Client: A lysine on a loop of my target sits where the antibody's heavy and light chains both reach it. The target is an XRE family transcriptional regulator, and the binder is an Fv.

Target sequence: MPGTINLNLIKQLRSKKGFTYGDMASALGLKEPEKYYRREQGKYRFQATELPPLAKKLGIPIEKIFK

Starting design: VH: QVQLVQSGAEVKKPGASVKVSCKASGYTFTDDAINWVRQAPRQGLEWMGIIDPLTGYTKYAQKFKDRVTMTRDTSTSTVYMELSSLRSEDTAVYYCARDLQNPNNESYMDYWGQGTLVTVSS VL: DIVMTQTPLSLSVTPGQPASISCRSSESLLDEDEDIALYWYLHKPGQPPQLLIYLVSKRLSGVPDRFSGSGSGTDFTLKISRVEAEDVGVYYCMQESKFPPTFGGGTKVEIK

The two are predicted to dock like this:
Amino acid sequence: MPGTINLNLIKQLRSKKGFTYGDMASALGLKEPEKYYRREQGKYRFQATELPPLAKKLGIPIEKIFK
Amino acid sequence: QVQLVQSGAEVKKPGASVKVSCKASGYTFTDDAINWVRQAPRQGLEWMGIIDPLTGYTKYAQKFKDRVTMTRDTSTSTVYMELSSLRSEDTAVYYCARDLQNPNNESYMDYWGQGTLVTVSS
Amino acid sequence: DIVMTQTPLSLSVTPGQPASISCRSSESLLDEDEDIALYWYLHKPGQPPQLLIYLVSKRLSGVPDRFSGSGSGTDFTLKISRVEAEDVGVYYCMQESKFPPTFGGGTKVEIK
Repeated sequence: MPGTINLNLIKQLRSKKGFTYGDMASALGLKEPEKYYRREQGKYRFQATELPPLAKKLGIPIEKIFK
Repeated sequence: QVQLVQSGAEVKKPGASVKVSCKASGYTFTDDAINWVRQAPRQGLEWMGIIDPLTGYTKYAQKFKDRVTMTRDTSTSTVYMELSSLRSEDTAVYYCARDLQNPNNESYMDYWGQGTLVTVSS
Repeated sequence: DIVMTQTPLSLSVTPGQPASISCRSSESLLDEDEDIALYWYLHKPGQPPQLLIYLVSKRLSGVPDRFSGSGSGTDFTLKISRVEAEDVGVYYCMQESKFPPTFGGGTKVEIK
């Protein structure tokens, strides 16, 4: 069963790779950097269709984004 | 034990700036965002903005965006809120608050600083 | 910005009696796939605000079970089943389902 998304890992990988919230929003098809920020902050859930491009952008297998 | 300790009360004249500090301890400073919230006399609470201490990213309420700057110093685990061009209506108690993200990715302001009174008067 | 309207503005309650506080948003906070980010805080004089309820109805660890939250859409309620002296203060709802986060105007709870 898929676990809970590891938001802390996502934040750390994004920061390590030097991607802005704008870069991540673009990768997920989100209109504004704020929409990505709220997902990473836990104020809005990542949609299922956003998970494959999220994993691809961060350079990890999709199963690694779960705890 | 989580603590947020804020700098002391300040008295300022209109047109000046104020910089309030908030020192975090008892947790990994870069793990959780810090909100700033104020309360003017006889008024409710008002959210001003948030800073992500890991990256320095900030987002401000539109009302304050031209006058507020939030920064952090990871070496001292301290966030700062600077409000410029002060007016008498900026007289308020200013709070920092940790935005905890729990294991279920739910987030909320769980720990607050003690508050910093800023008085703006002629 | 979403306006959060609280009623009543104040309550005077006999100890041991229930209290109910209403919070109404100017727009629906519903999102088809999201929990509603609606919170209740208690602000006692001389202390910082303290969180009681998050995500409409979830009690923060250590908050007594006499506190309960409910609601959806635009209408939210905080109930205190038996008011105690330590419950005195100003209660605020706060939403962050829609940016920016906004607080209600507060409800003062006093003991008769």

What surrounds that lysine?

Consultant: That is K43, which forms salt bridges with heavy D99 and light E96 and a hydrogen bond with heavy S107. All structures and binding effects here are computed predictions, not measurements. Numbering is sequential along each chain; residues marked heavy or light are the binder's, and the rest are the target's.

Client: How does the first trial, heavy Q101D + light E96D, fare?

Consultant: The calculation disfavors it, so the start stands. Heavy Q101, in CDR-H3, rests against L7 and hydrogen-bonds to the backbone of E40 and Q41. Light E96, in CDR-L3, pairs with K43. Both swaps shorten a side chain and one adds charge, but the variant has no reliable modelled placement to show which matters.

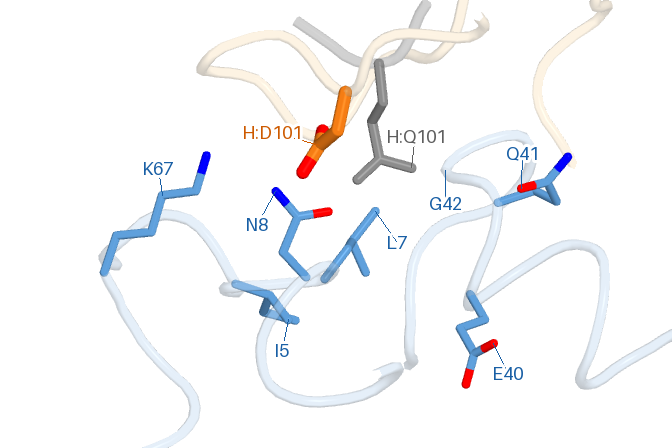
Heavy Q101D near L7, E40 and Q41, with the old side chain gray, the new one orange and target residues blue. The close-ups each come from a single predicted structure, whose polar contacts are dashed; only those that persist from model to model count as bonds in the text.

Client: What about heavy D52E + heavy N105D?

Consultant: This is also disfavored against the start. Heavy D52, in CDR-H2, pairs with K11 and hydrogen-bonds to Y21, while heavy N105, in CDR-H3, meets L7 and the backbone of I5. The new contacts are uncertain. Aspartate lacks asparagine's hydrogen-bond donor, which may matter beside a backbone.

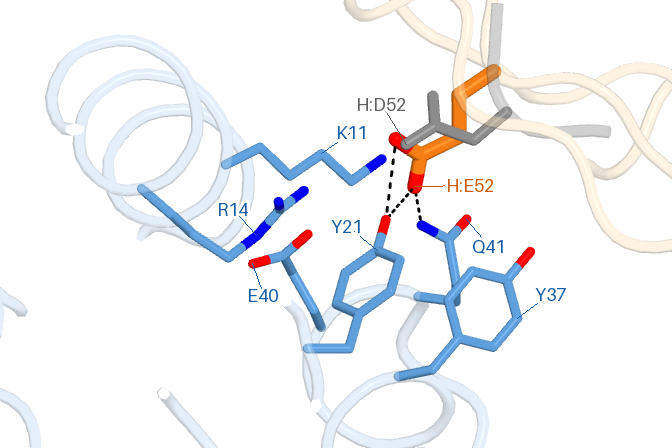
Heavy D52E with target K11, R14 and Y21.

Client: And light E34G + light A37L?

Consultant: The calculation favors this pair, making it the best design so far. In CDR-L1, light E34 lies against Y44 and R45 and bonds to the R45 backbone, whereas glycine only grazes R45. Light A37 has no consistent contact, but leucine reaches K43. Covering that lysine's hydrocarbon stem may help, though neither swap is tested alone.

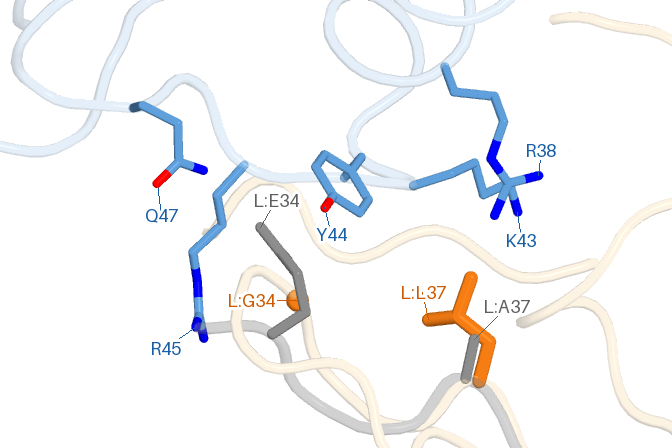
Light E34G + light A37L with target K43, Y44 and R45.

Client: What does heavy S107D do on that background?

Consultant: It is strongly disfavored, and serine stays. This CDR-H3 hydroxyl hydrogen-bonds to K43; with aspartate, the complex cannot be modelled with confidence. An acid beside a lysine sounds attractive, but K43 already has acidic partners, and another may crowd or repel them.

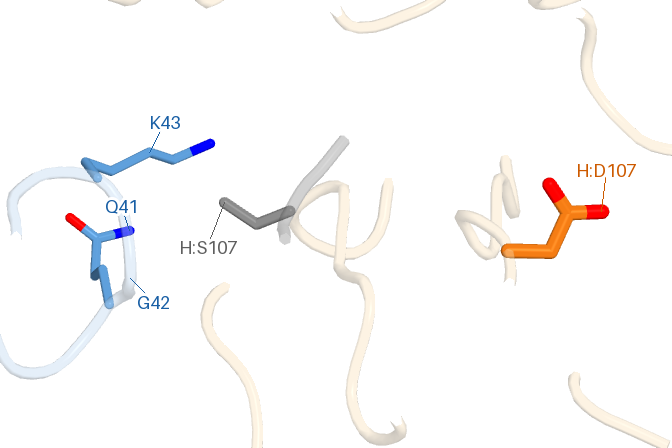
Heavy S107D laid onto the earlier design's pose, beside target Q41, G42 and K43.

Client: And light L30D?

Consultant: The calculation is essentially indifferent, so the swap is not kept. Neither leucine nor aspartate makes lasting contact from this CDR-L1 position, so the added charge presumably finds no partner.

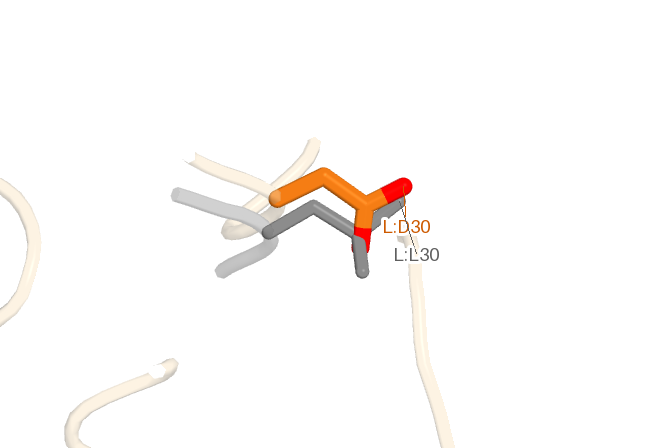
Light L30D, with no target residue near enough to draw.

Client: What happens with heavy D52E + light E96D?

Consultant: Together they are favored, and both carry forward. The longer heavy E52 retains the K11 and Y21 bonds and adds a salt bridge to R14, despite approaching the like-charged E40. Light D96 keeps K43 and adds a salt bridge to R38. Heavy S107 loses its hydrogen bond to K43.

Both swaps appear in the earlier disfavored pairs. That casts suspicion on their partners there, heavy Q101D and heavy N105D, although the background has changed too.

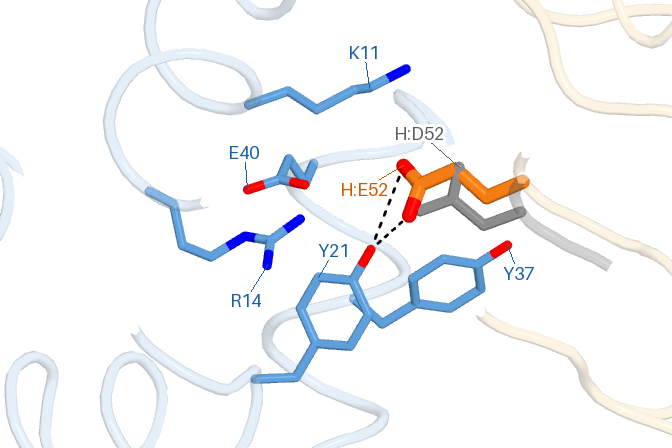
Heavy D52E among target K11, R14, Y21 and E40.

Client: How about heavy T55E?

Consultant: This swap is strongly favored and joins the best design so far. Threonine in CDR-H2 only skims R14, S15 and Y21. Glutamate forms a salt bridge with R14 and lies against S15, hydrogen-bonding to it. Meanwhile heavy E52 gives up its bonds to R14 and Y21 but escapes E40, and light D31 settles against Y44. Heavy position 55 seems the better place from which to offer R14 an acid.

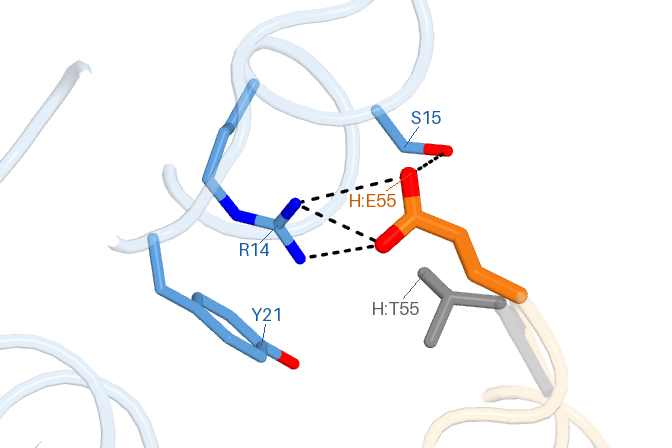
Heavy T55E beside target R14, S15 and Y21.

Client: And light L37P + light S97L?

Consultant: The calculation disfavors them by a wide margin, and neither stays. Light L37 rests on K43, and light S97, in CDR-L3, brushes R38 and Y44. No dependable arrangement emerges for the variant. Proline could distort CDR-L1, or the new leucine could be too bulky.

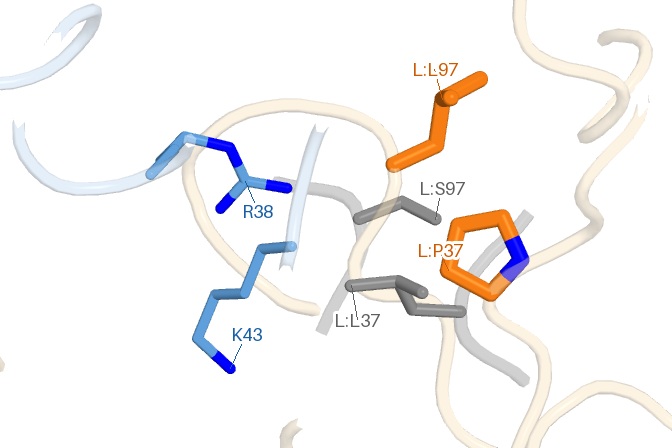
Light L37P + light S97L with target R38 and K43.

Client: What comes of heavy I50W + light D33Q?

Consultant: That pair is disfavored and dropped. Tryptophan in CDR-H2 presses against Y37, which isoleucine hardly reaches. Glutamine in CDR-L1 stays on Y44 and R45 but lacks light D33's salt bridges to K35 and R39. The binder also shifts: heavy D32 gains a salt bridge to K11, while heavy L54 leaves K11 and heavy E55 loses its bonds to R14 and S15. The new contacts apparently fail to repay those losses.

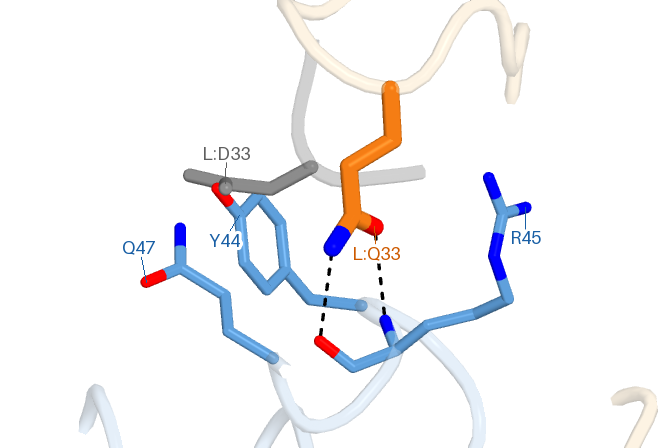
Light D33Q near target Y44, R45 and Q47, with the old binder laid onto the new pose.

Client: And heavy N105G + light D31Q?

Consultant: The best design so far is favored over this variant. Glycine gives up asparagine's fit against T4 and L7 and its bond to the I5 backbone, and heavy P103 loses its backbone bond to K67. Light Q31, in CDR-L1, trades a hydrogen bond to Y44 for bonds to R38 and the K43 backbone, while light D33 gains backbone bonds but loses its salt bridges. Either swap could be responsible.

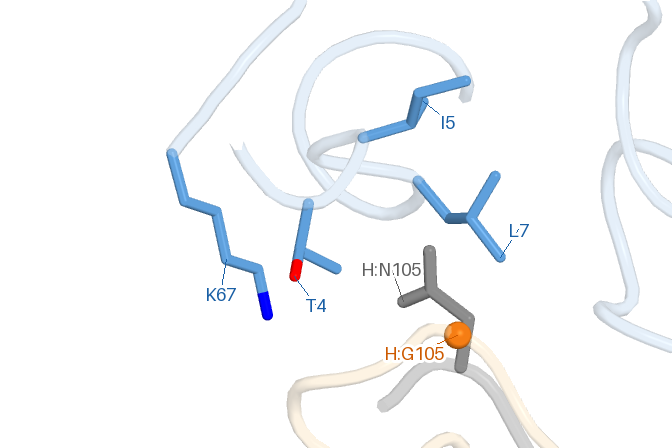
Heavy N105G with target T4, I5, L7 and K67.

Client: What about heavy N102Q + light D33S?

Consultant: It comes out about level and is not adopted. Heavy position 102, in CDR-H3, makes only glancing contact either way. Serine gives up light D33's salt bridges and close fit on Y44, while heavy Q101 gains a bond to K11 and heavy P103 trades K67 for T4 and L7. These changes may cancel, or those salt bridges may matter little; the contacts don't settle it.

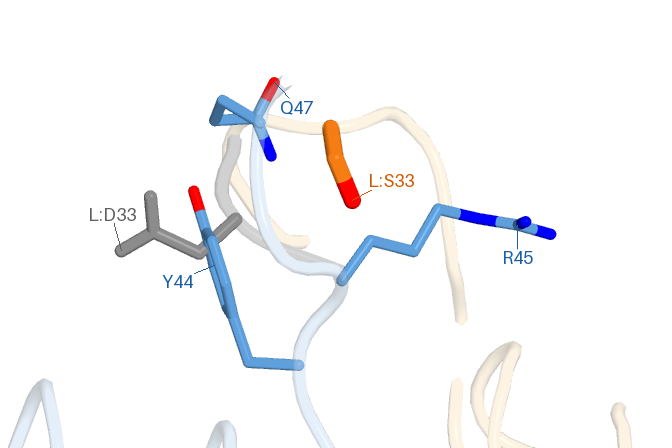
Light D33S near target Y44, R45 and Q47, with the old binder laid onto the new pose.

Client: How does heavy Q101V fare?

Consultant: Valine is favored and carries forward. Glutamine lies against L7 and Q41 and bonds to the backbone of E40 and Q41, whereas valine scarcely meets L7 and Q41, so the contacts don't explain the gain. Possibly a small nonpolar residue costs less to shield from water, which would also fit the disfavored pair containing heavy Q101D.

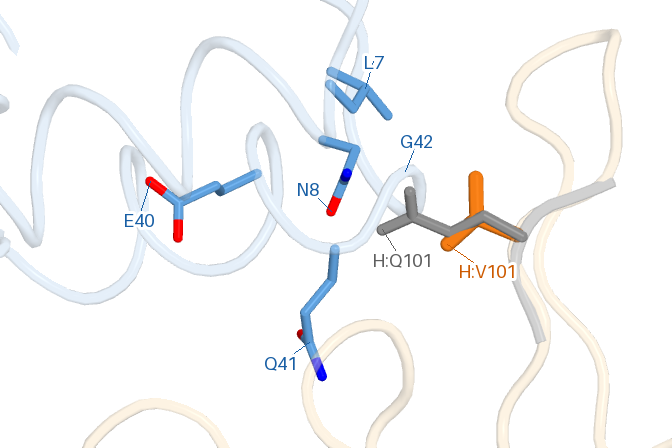
Heavy Q101V beside target L7, E40 and Q41.

Client: And heavy L54Y?

Consultant: The calculation disfavors tyrosine, so leucine remains. Both lie against K11, Q12 and S15 from CDR-H2. Elsewhere some contacts appear, including heavy D31 on N8, and heavy K59 leaves Y37. No clear cause stands out, though the rigid ring may suit this helical surface less well.

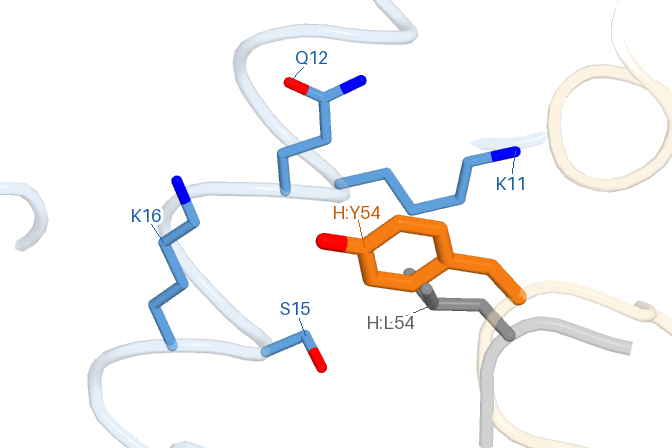
Heavy L54Y against target K11, Q12 and S15.

Client: What of light G34L + light D96F?

Consultant: They are heavily disfavored and set aside. Light G34 is only loosely in touch with the target, but light D96 bridges R38 and K43. The variant's placement is unresolved. Removing the acid between those basic residues is the likelier cost, though replacing glycine could also strain CDR-L1.

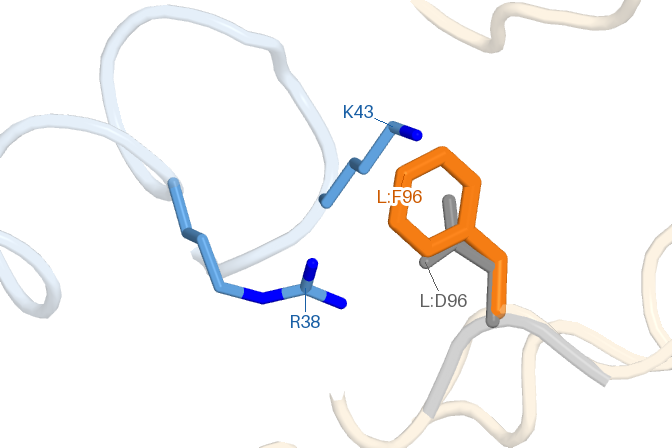
Light D96F laid onto the earlier design's pose, with target R38 and K43.

Client: And heavy Y57D + heavy S107R?

Consultant: The calculation strongly favors keeping the best design so far. Heavy Y57, in CDR-H2, nestles against Y21 and Y37, and heavy S107 against K43; the variant yields no trustworthy contacts. Aspartate removes an aromatic surface, and arginine brings bulk and positive charge toward a lysine. Either could disrupt the fit.

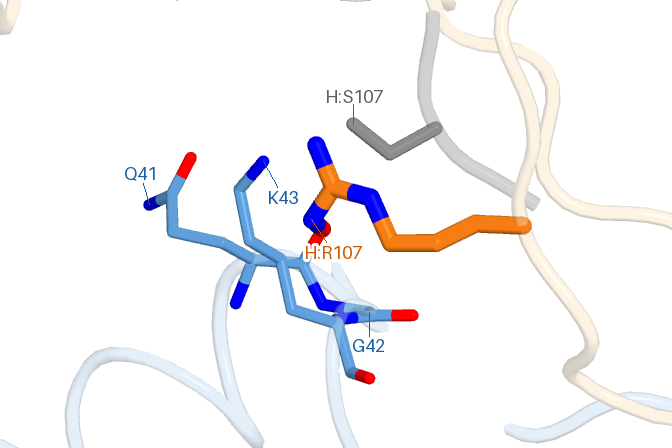
Heavy S107R near target Q41, G42 and K43.

Client: How about light D35Q?

Consultant: It is disfavored, so aspartate stays. Light D35, in CDR-L1, forms a salt bridge with R45, while neutral glutamine only skirts the loop from G42 to R45. Light D31 also loses its hydrogen bond to Y44, and light D33 its bridge to K35. The charge seems to help seat this loop.

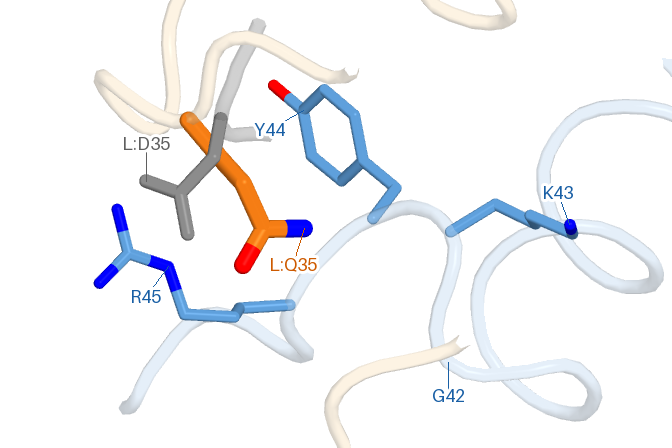
Light D35Q with target K43, Y44 and R45.

Client: Which design ranks best overall?

Consultant: The one carrying heavy D52E + heavy T55E + heavy Q101V + light E34G + light A37L + light E96D. The calculation strongly favors it over the start, and its interface is predicted with confidence.

Final design: VH: QVQLVQSGAEVKKPGASVKVSCKASGYTFTDDAINWVRQAPRQGLEWMGIIEPLEGYTKYAQKFKDRVTMTRDTSTSTVYMELSSLRSEDTAVYYCARDLVNPNNESYMDYWGQGTLVTVSS VL: DIVMTQTPLSLSVTPGQPASISCRSSESLLDEDGDILLYWYLHKPGQPPQLLIYLVSKRLSGVPDRFSGSGSGTDFTLKISRVEAEDVGVYYCMQDSKFPPTFGGGTKVEIK

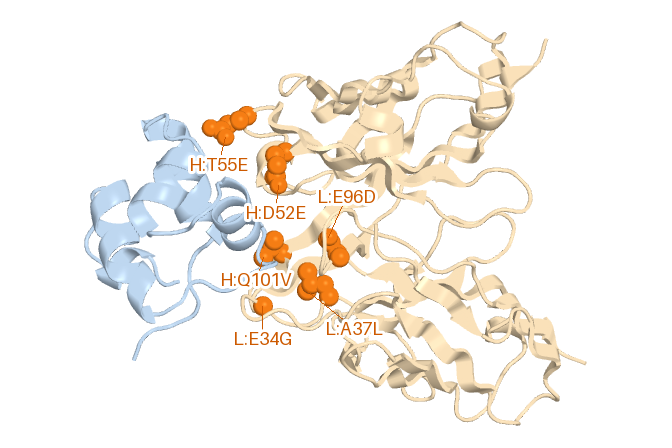
The whole final complex, with the target pale blue, the binder pale orange and side chains that differ from the start as orange spheres.

Client: So what does this target want from a binder?

Consultant: The predictions favor acids placed to meet particular basic residues. The clearest cases are heavy E55 for R14 and light D35 for R45. Light D96 spans R38 and K43, though it is favored only jointly with heavy E52. Around K43, the preferred design combines the charge of heavy D99 with nonpolar light L37 and small, neutral heavy S107.

Elsewhere the predictions favor leucine at heavy 54 along the K11 helix and valine at heavy 101. Paired swaps suggest, less firmly, keeping aromatic heavy Y57 against Y21 and Y37, and the amide of heavy N105 at the I5 backbone.

They argue against charge at heavy 107, tyrosine at heavy 54 and removing the acid at light 35, and possibly against proline at light 37 or phenylalanine at light 96. Even on this basic surface, added negative charge appears to help predicted binding only where it has room and a partner within reach.